# Editing an antibody Fv against a bacterial ribosome-associated protein

The target is a small ribosome-associated protein from bacteria.

Target sequence: MSEFTLNSGDEYIELYKVLKAEGMTSAGAEAKHAIAEGLVLVNNEVETRKRKKLLPGDLVSFNGETVKIVAAQ

The site centres on a positively charged target loop containing R49, K50, R51, K52 and K53. Nearby helices supply Y16, K20, K32 and the nonpolar pair I35 and A36, while target E14 and D58 add negative charge.

The binder is an antibody Fv, numbered sequentially along each chain.

Starting sequences: VH: QVQLVQSGAEVKKPGASVKVSCKASGYTFTRYYIEWVRQAPRQGLEWMGEIDPSDDDTRLNQKFKDRVTMTRDTSTSTVYMELSSLRSEDTAVYYCARGSAVKGLDYWGQGTLVTVSS VL: DIVMTQTPLSLSVTPGQPASISCRSSQSLVEDDDDSDLYWYLHKPGQPPQLLIYEVSNRASGVPDRFSGSGSGTDFTLKISRVEAEDVGVYYCMQADNYPYTFGGGTKVEIK

Co-folded model of the target and the binder:
Amino acid sequence: MSEFTLNSGDEYIELYKVLKAEGMTSAGAEAKHAIAEGLVLVNNEVETRKRKKLLPGDLVSFNGETVKIVAAQ
Amino acid sequence: QVQLVQSGAEVKKPGASVKVSCKASGYTFTRYYIEWVRQAPRQGLEWMGEIDPSDDDTRLNQKFKDRVTMTRDTSTSTVYMELSSLRSEDTAVYYCARGSAVKGLDYWGQGTLVTVSS
Amino acid sequence: DIVMTQTPLSLSVTPGQPASISCRSSQSLVEDDDDSDLYWYLHKPGQPPQLLIYEVSNRASGVPDRFSGSGSGTDFTLKISRVEAEDVGVYYCMQADNYPYTFGGGTKVEIK
């Protein structure tokens, strides 16, 4: 299980940006469409809002991969 | 089929508040944002904000942020938008719309006319 | 706020002729990827706005193929290859790339 570390000063990151930054999708358009089609889970539940705020401790799953959001530092 | 049904027209005096409802059906209510857009007479469309029905999180147009409150009731699949301290320039048709990750505001309510007059 | 500027403000079109509507954003809409969150809506009198085009160039369900969208960066275009009477109304572009979401000022299309 990979970790995504928030940038210093950020309280959250939007879901589709995590998918892009972690390479879970090959392009931003793929991220938005995967979310819209219900293929992405946040905390083991289907999430269809691309701008869902992800906080430290949240889990993002797509294509059998899971990333945990962690606070800066 | 996706449907958004809004509450009826309202007439208000300056300084009052109005609360418009938007009842959703035909899809999983908590999986999509609800967006609010208004149109004043002879004006264009203006986005007011959005609510995440799953947890009440909102993003509001800064222009309205001290006067707008958005809430929801998941048991009735209904979103509410309340605009306070009404002024004559708030006279407009207020729309709710479903916010989709890819398709934007893909389904719209029928609109609610709010008239603010002294 | 991103300002969306539409031209022309109105069009009077002979039925069967093409129409073209321009939408220009005050800043680039391509920050995150190659798909801009740029949409086109048609607002007919007595009806709510309806989605025509999403993500620059994709037609919404049920939208005739005479409607097409294109563009990138700051410049976007909606084309109607053959205008029909049912196409009358006010057309709006909208960006959802940054909050707040913003609409263009609208383009009124009429049949003449």

All structures and binding effects described here are computed, and none has been measured. Each design is made from, and compared with, the parent sequence, meaning the best one so far.

## Design 1: light-chain D37I

Light-chain D37, in CDR-L1, forms salt bridges with target K32, K50 and R51. With isoleucine in its place, computed binding is about the same, and the parent sequence stays.

The isoleucine only grazes the two lysines, but light-chain D35 picks up a salt bridge to target K32. This acidic neighbour may offset the loss.

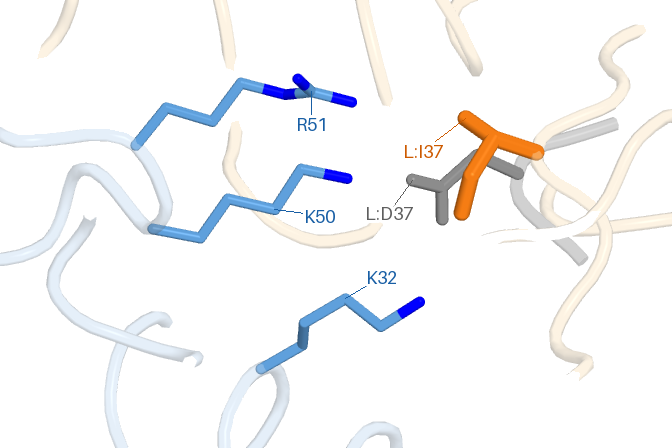
Light-chain D37I beside target K32, K50 and R51, with the old side chain gray, the new one orange and target residues blue. The close-ups each come from a single predicted structure, whose polar contacts are dashed; the text counts only contacts that most of the models share.

## Design 2: heavy-chain Y33E

Heavy-chain Y33, in CDR-H1, lies against target R49 and R51 and hydrogen-bonds to the R51 backbone. The glutamate version scores about level with the parent sequence and is not kept.

Glutamate still rests against target R49 but forms no salt bridge. General attraction to the basic loop may balance the lost tyrosine contacts.

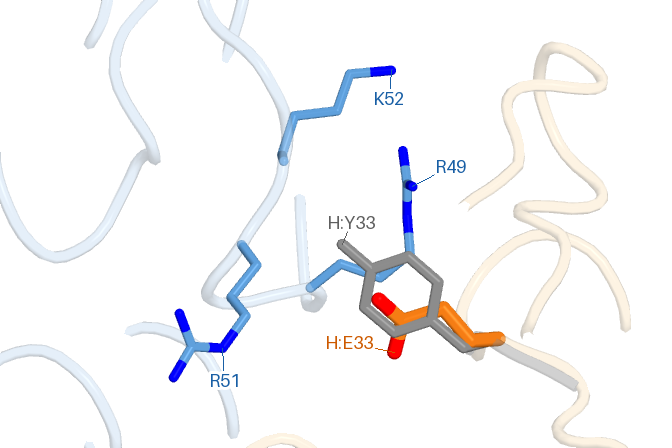
Heavy-chain Y33E with target R49, R51 and K52.

## Design 3: heavy-chain T30W/R31F, light-chain D35F

Three polar residues become aromatic. In CDR-H1, heavy-chain T30 and R31 make backbone hydrogen bonds to target R49 and T48 respectively, and R31 also touches target V46. Light-chain D35 sits against target A29. Computed binding goes down, and the edits are dropped.

The model finds no reliable placement for this binder. The rings may be too bulky, but their separate effects are unknown.

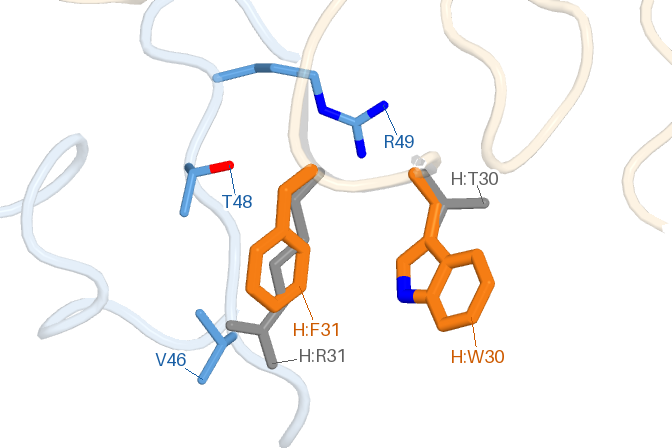
Heavy-chain T30W/R31F with target V46, T48 and R49.

## Design 4: heavy-chain Y33D

Aspartate now replaces the tyrosine that lies against target R49 and R51. The design scores above the parent sequence and takes its place.

Heavy-chain D33 gives up the target R51 contacts but stays against R49 and forms a salt bridge with it. Glutamate has the same charge and brings no gain, so the shorter side chain probably positions its carboxylate better.

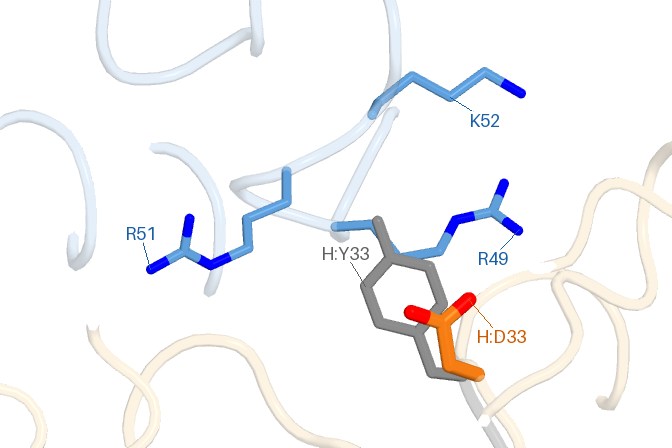
Heavy-chain Y33D with target R49, R51 and K52.

## Design 5: heavy-chain S100R

Heavy-chain S100, in CDR-H3, has no consistent contact with the target. With arginine there, the Fv is far less likely to bind, by the model, and the edit is set aside.

No dependable pose emerges, so contacts cannot explain the drop. A large cation may disturb CDR-H3 in this particular sequence context.

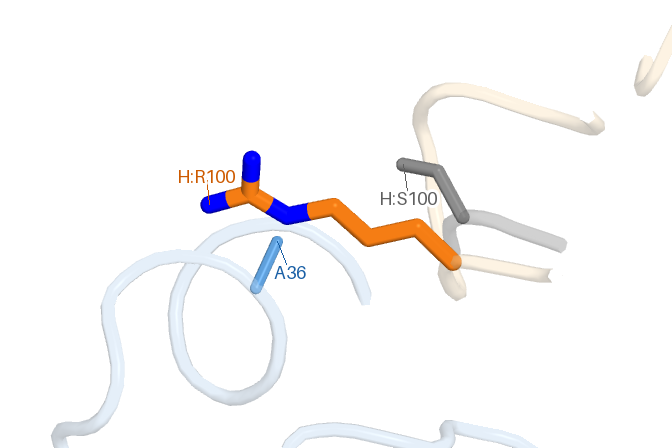
Heavy-chain S100R with target A36.

## Design 6: heavy-chain T30V/R59S/A101S

Heavy-chain T30 now only brushes target R49. Heavy-chain R59, in CDR-H2, pairs with target E14, hydrogen-bonds to the R51 backbone and lies against K53 despite their like charges. Heavy-chain A101, in CDR-H3, touches target K50 and makes a backbone hydrogen bond to it. Computed binding falls sharply, and the parent sequence stands.

The resulting pose is uncertain. Serine is probably too short to replace the arginine's contacts, though the other edits may contribute.

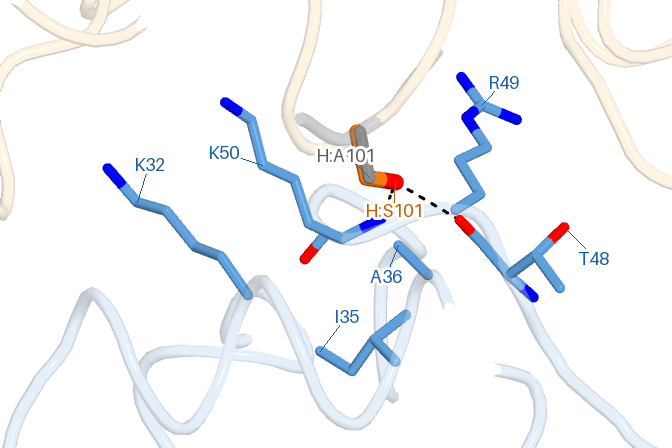
Heavy-chain A101S with target K32, I35, A36 and K50.

## Design 7: heavy-chain R59W, light-chain D35E/D37I

Tryptophan replaces the arginine paired with target E14. Light-chain D35 touches target A29 and makes a backbone hydrogen bond to K32, while light-chain D37 bridges target K32, K50 and R51. The combination is far inferior by the score and is discarded.

The model cannot place it with confidence. Since D37I alone is tolerated in the starting sequence, suspicion falls on R59W, D35E or their combination with it.

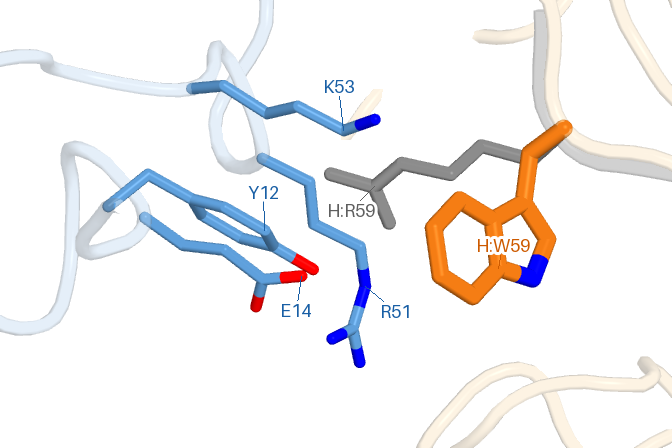
Heavy-chain R59W laid onto the earlier design's pose, with target Y12, E14, R51 and K53.

## Design 8: heavy-chain D55R

Heavy-chain D55, in CDR-H2, forms a salt bridge with target K52, and arginine reverses its charge. Computed binding goes up, making this the parent sequence.

The arginine sits near the like charge of target K52, but reaches target D58 for a salt bridge and hydrogen-bonds to the K53 backbone. Elsewhere, heavy-chain A101 loses its hydrogen bond to target K50, light-chain D35 leaves target A29, and light-chain D37 loses its bridge to target R51. The new contacts apparently outweigh these costs, suggesting that a long cation can suit a basic site if it reaches an acid.

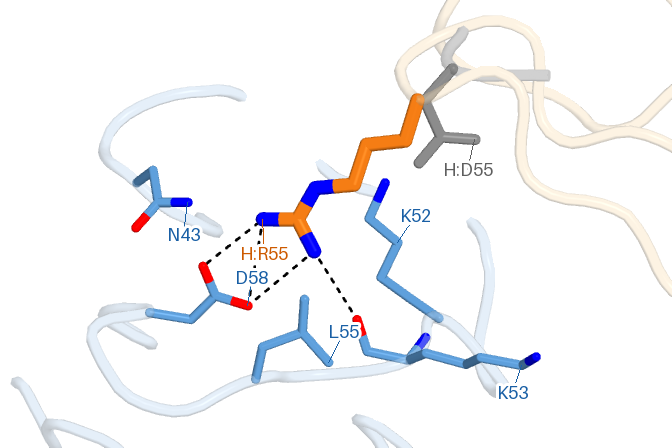
Heavy-chain D55R with target K52, K53, L55 and D58.

## Design 9: heavy-chain G99L/A101L, light-chain D37E/D97T

Heavy-chain G99 has no lasting target contact, and A101 touches target K50. Light-chain D37 bridges target K32 and K50, and light-chain D97, in CDR-L3, makes a backbone hydrogen bond to target R51. The design is superior by the score, and all four edits carry forward.

Heavy-chain L101 spreads across target K32, I35, A36 and K50, while heavy-chain V102 loses its contacts with target K32, H33 and A36. The other edited positions behave as before, and light-chain D34 gains a salt bridge to target K50. Leucine covering the nonpolar patch and lysine stems is a plausible reason, but this design does not isolate it.

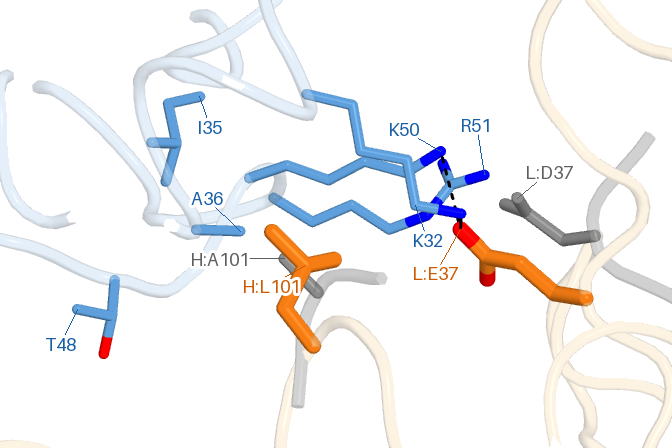
Heavy-chain A101L and light-chain D37E with target K32, I35, A36, K50 and R51.

## Design 10: light-chain E31Y/D35H/Y99G

Light-chain E31, in CDR-L1, hydrogen-bonds to target Y16 and forms a salt bridge with R51. Light-chain D35 skims target K32, and light-chain Y99, in CDR-L3, lies against target R51. The design scores far below the parent sequence and is dropped.

All three new residues make only glancing contact, and light-chain T97 loses its backbone hydrogen bond to target R51. Stripping several partners from that arginine likely explains much of the fall.

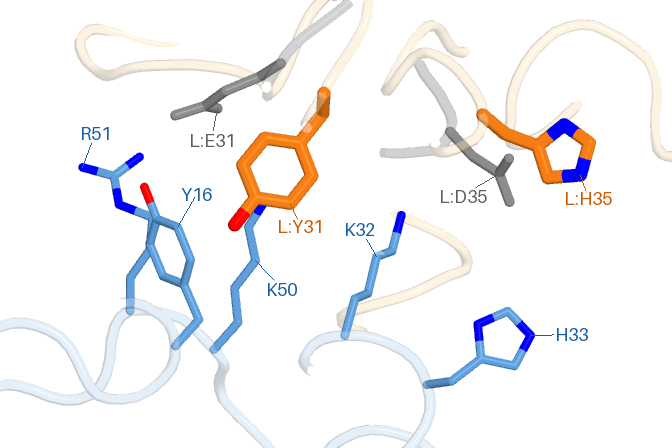
Light-chain E31Y/D35H with target Y16, K32, H33, K50 and R51.

## Design 11: heavy-chain D52Y

Heavy-chain D52, in CDR-H2, forms salt bridges with both target R49 and K52. With tyrosine there, computed binding goes down steeply, so the aspartate stays.

There is no trustworthy pose to inspect. A bulky neutral ring cannot make those salt bridges and may also crowd the two basic side chains.

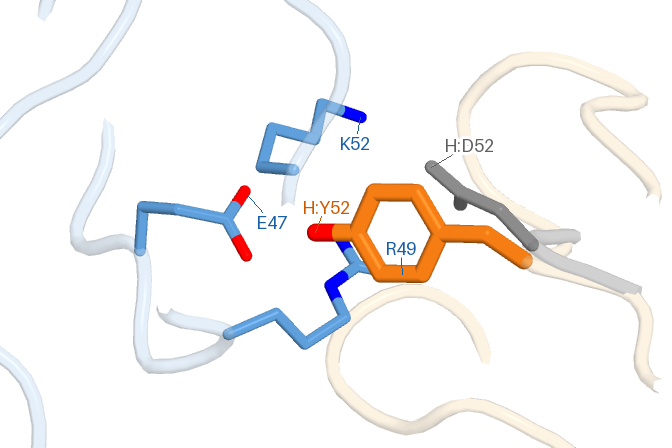
Heavy-chain D52Y laid onto the earlier design's pose, with target E47, R49 and K52.

## Design 12: heavy-chain R55L/L101A, light-chain T97D

Heavy-chain R55 pairs with target D58, touches L55 and bonds to the K53 backbone. Heavy-chain L101 covers the patch around target I35, and light-chain T97 bonds through its backbone to target R51. By the model, this design is much less likely to bind, and it is not kept.

The new leucine merely grazes target K52, the alanine reaches only target A36 and K50, and the aspartate keeps the backbone bond. Light-chain E31 and D34 lose their salt bridges. Heavy-chain D57 gains one to target K53, and heavy-chain V102 returns to target K32 and H33, but these gains seem too small to compensate.

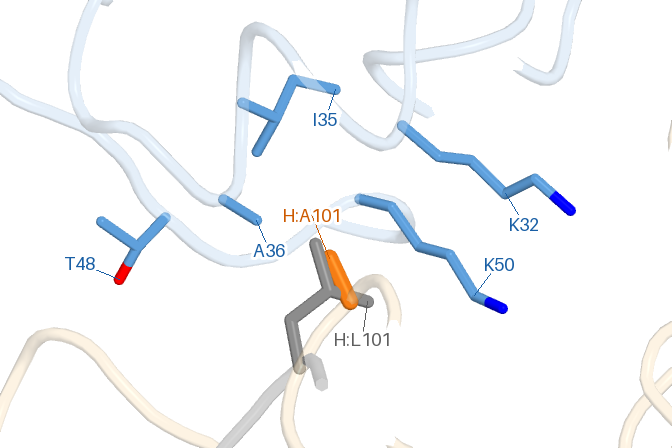
Heavy-chain L101A with target K32, I35, A36, T48 and K50.

## Design 13: heavy-chain D33F/D52F, light-chain E37D/Y99F

Heavy-chain D33 and D52 both pair with target R49, and the latter also with target K52. Light-chain E37 bridges target K32 and K50, and light-chain Y99 rests on target R51. The result scores far below the parent sequence, which is retained.

The binder adopts a different pose. Heavy-chain F33 meets target K20, and the other new phenylalanines make little contact. Light-chain D37 bridges target K17 and R51 and hydrogen-bonds to Y16, close to the like charge of target E14. Losing both acids around target R49 plausibly releases the original orientation.

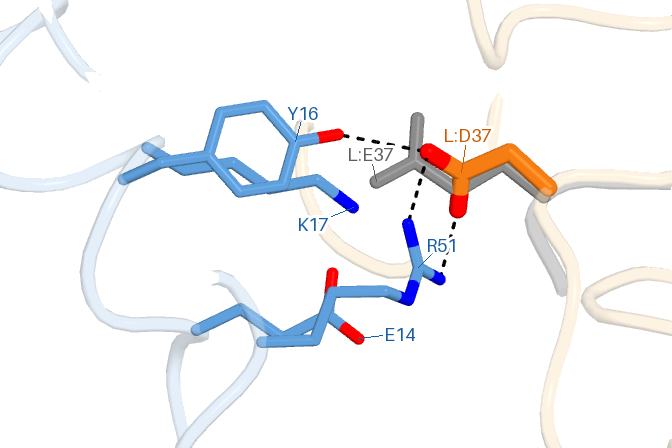
Light-chain E37D with target E14, Y16, K17 and R51, the old binder laid onto the new pose.

## Design 14: heavy-chain T28I/R31L/L101A

Heavy-chain T28, in CDR-H1, has no stable target contact, while R31 makes a backbone hydrogen bond to target R49. Heavy-chain L101 covers target K32, I35, A36 and K50. Computed binding goes down, and the edits are dropped.

Heavy-chain I28 remains unengaged, and L31 bonds through its backbone to target T48. The alanine gains a backbone bond to target K50 but loses K32 and I35. Light-chain E31 and D34 again lose their salt bridges. These losses may outweigh gains elsewhere, including a bridge from heavy-chain D57 to target K53.

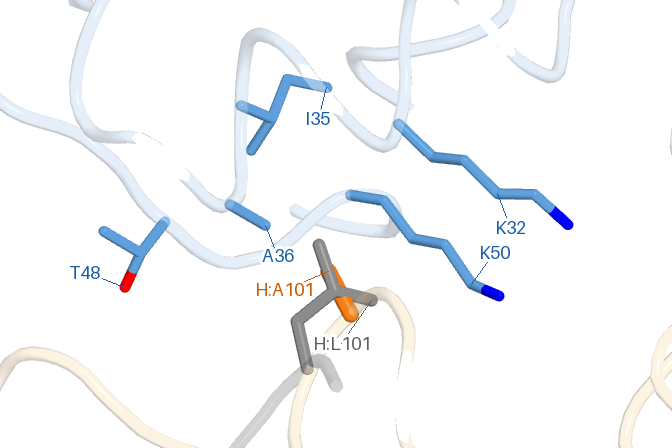
Heavy-chain L101A with target K32, I35, A36, T48 and K50.

## Design 15: heavy-chain T28I/R31L, light-chain D34T

The same CDR-H1 edits now accompany one at light-chain D34, which touches target K32 and bridges K50. This design is inferior by the score, leaving the parent sequence unchanged.

The threonine settles against target Y16 and G28, and light-chain D32 and D33 gain contacts with target Y16 and A27 respectively. As in design 14, the salt bridges from light-chain positions 31 and 34 disappear. Either that loss or the shared heavy-chain edits could explain both outcomes.

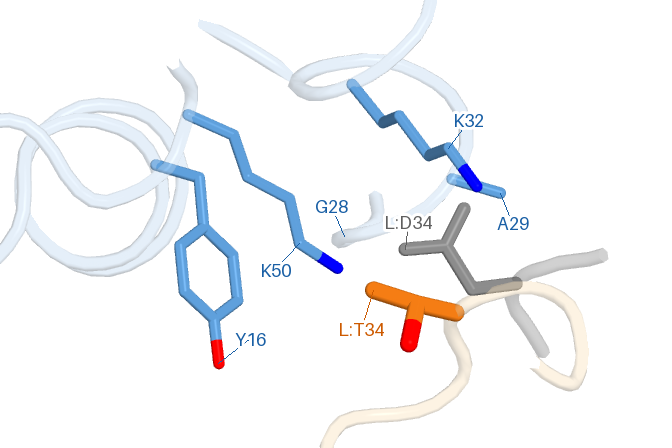
Light-chain D34T with target Y16, G28, A29, K32 and K50.

## Design 16: heavy-chain D56G/S100R, light-chain N98Q

Heavy-chain D56, in CDR-H2, and S100, in CDR-H3, have no persistent target contacts. Light-chain N98, in CDR-L3, just brushes target R51. Computed binding goes up, and this becomes the parent sequence.

The new residues engage the target no more than the old ones, so their direct contacts do not explain the gain. Heavy-chain R31 and L101 now press against target T48, and heavy-chain V102 against target K32, while heavy-chain R55 loses its bond to the target K53 backbone. The loops may have adjusted slightly. S100R alone sharply lowers computed binding in design 5, so its effect seems to depend on the surrounding sequence.

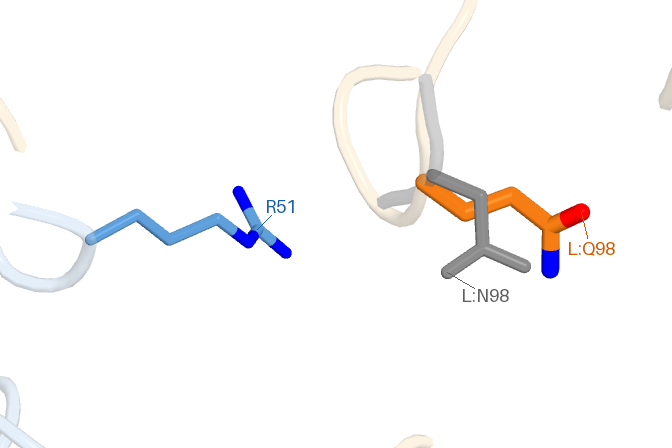
Light-chain N98Q with target R51.

## The final design and what the target wants

Design 16 is the best overall, scoring far above the start with a confidently predicted interface. It carries heavy-chain Y33D/D55R/D56G/G99L/S100R/A101L and light-chain D37E/D97T/N98Q.

Final sequences: VH: QVQLVQSGAEVKKPGASVKVSCKASGYTFTRYDIEWVRQAPRQGLEWMGEIDPSRGDTRLNQKFKDRVTMTRDTSTSTVYMELSSLRSEDTAVYYCARLRLVKGLDYWGQGTLVTVSS VL: DIVMTQTPLSLSVTPGQPASISCRSSQSLVEDDDDSELYWYLHKPGQPPQLLIYEVSNRASGVPDRFSGSGSGTDFTLKISRVEAEDVGVYYCMQATQYPYTFGGGTKVEIK

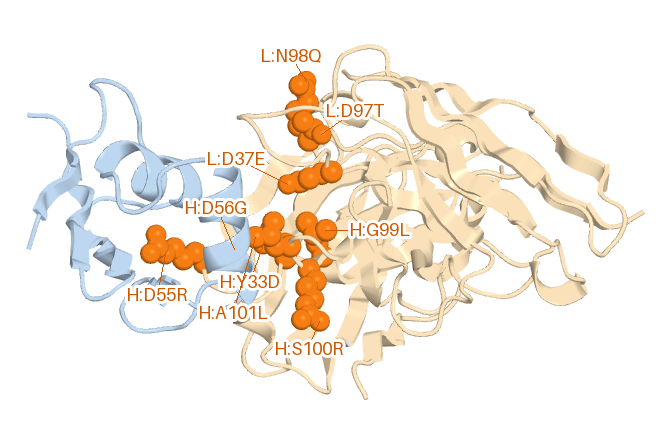
The whole final complex, with the target pale blue, the binder pale orange and side chains that differ from the start as orange spheres.

The predictions favor short acids at heavy-chain 33 and 52, facing target R49 and K52. They favor arginine at heavy-chain 55, where it reaches target D58. On the weaker evidence of grouped edits, they also favor arginine at heavy-chain 59, paired with target E14, and leucine at heavy-chain 101, over target I35 and A36.

On the light chain, the favored arrangement surrounds target R51 with an acid at position 31, tyrosine at 99 and backbone hydrogen bonds from 96 and 97. Acids at light-chain 34 and 37 meet target K32 and K50, although the one at 37 is dispensable in the starting sequence.

The predictions argue against an aromatic ring at heavy-chain 52, against several hydrophobic edits at once in CDR-H1, and against removing the partners of target R51 together. Negative charge alone appears insufficient on this basic surface: each charged side chain needs the length and position to meet a specific partner.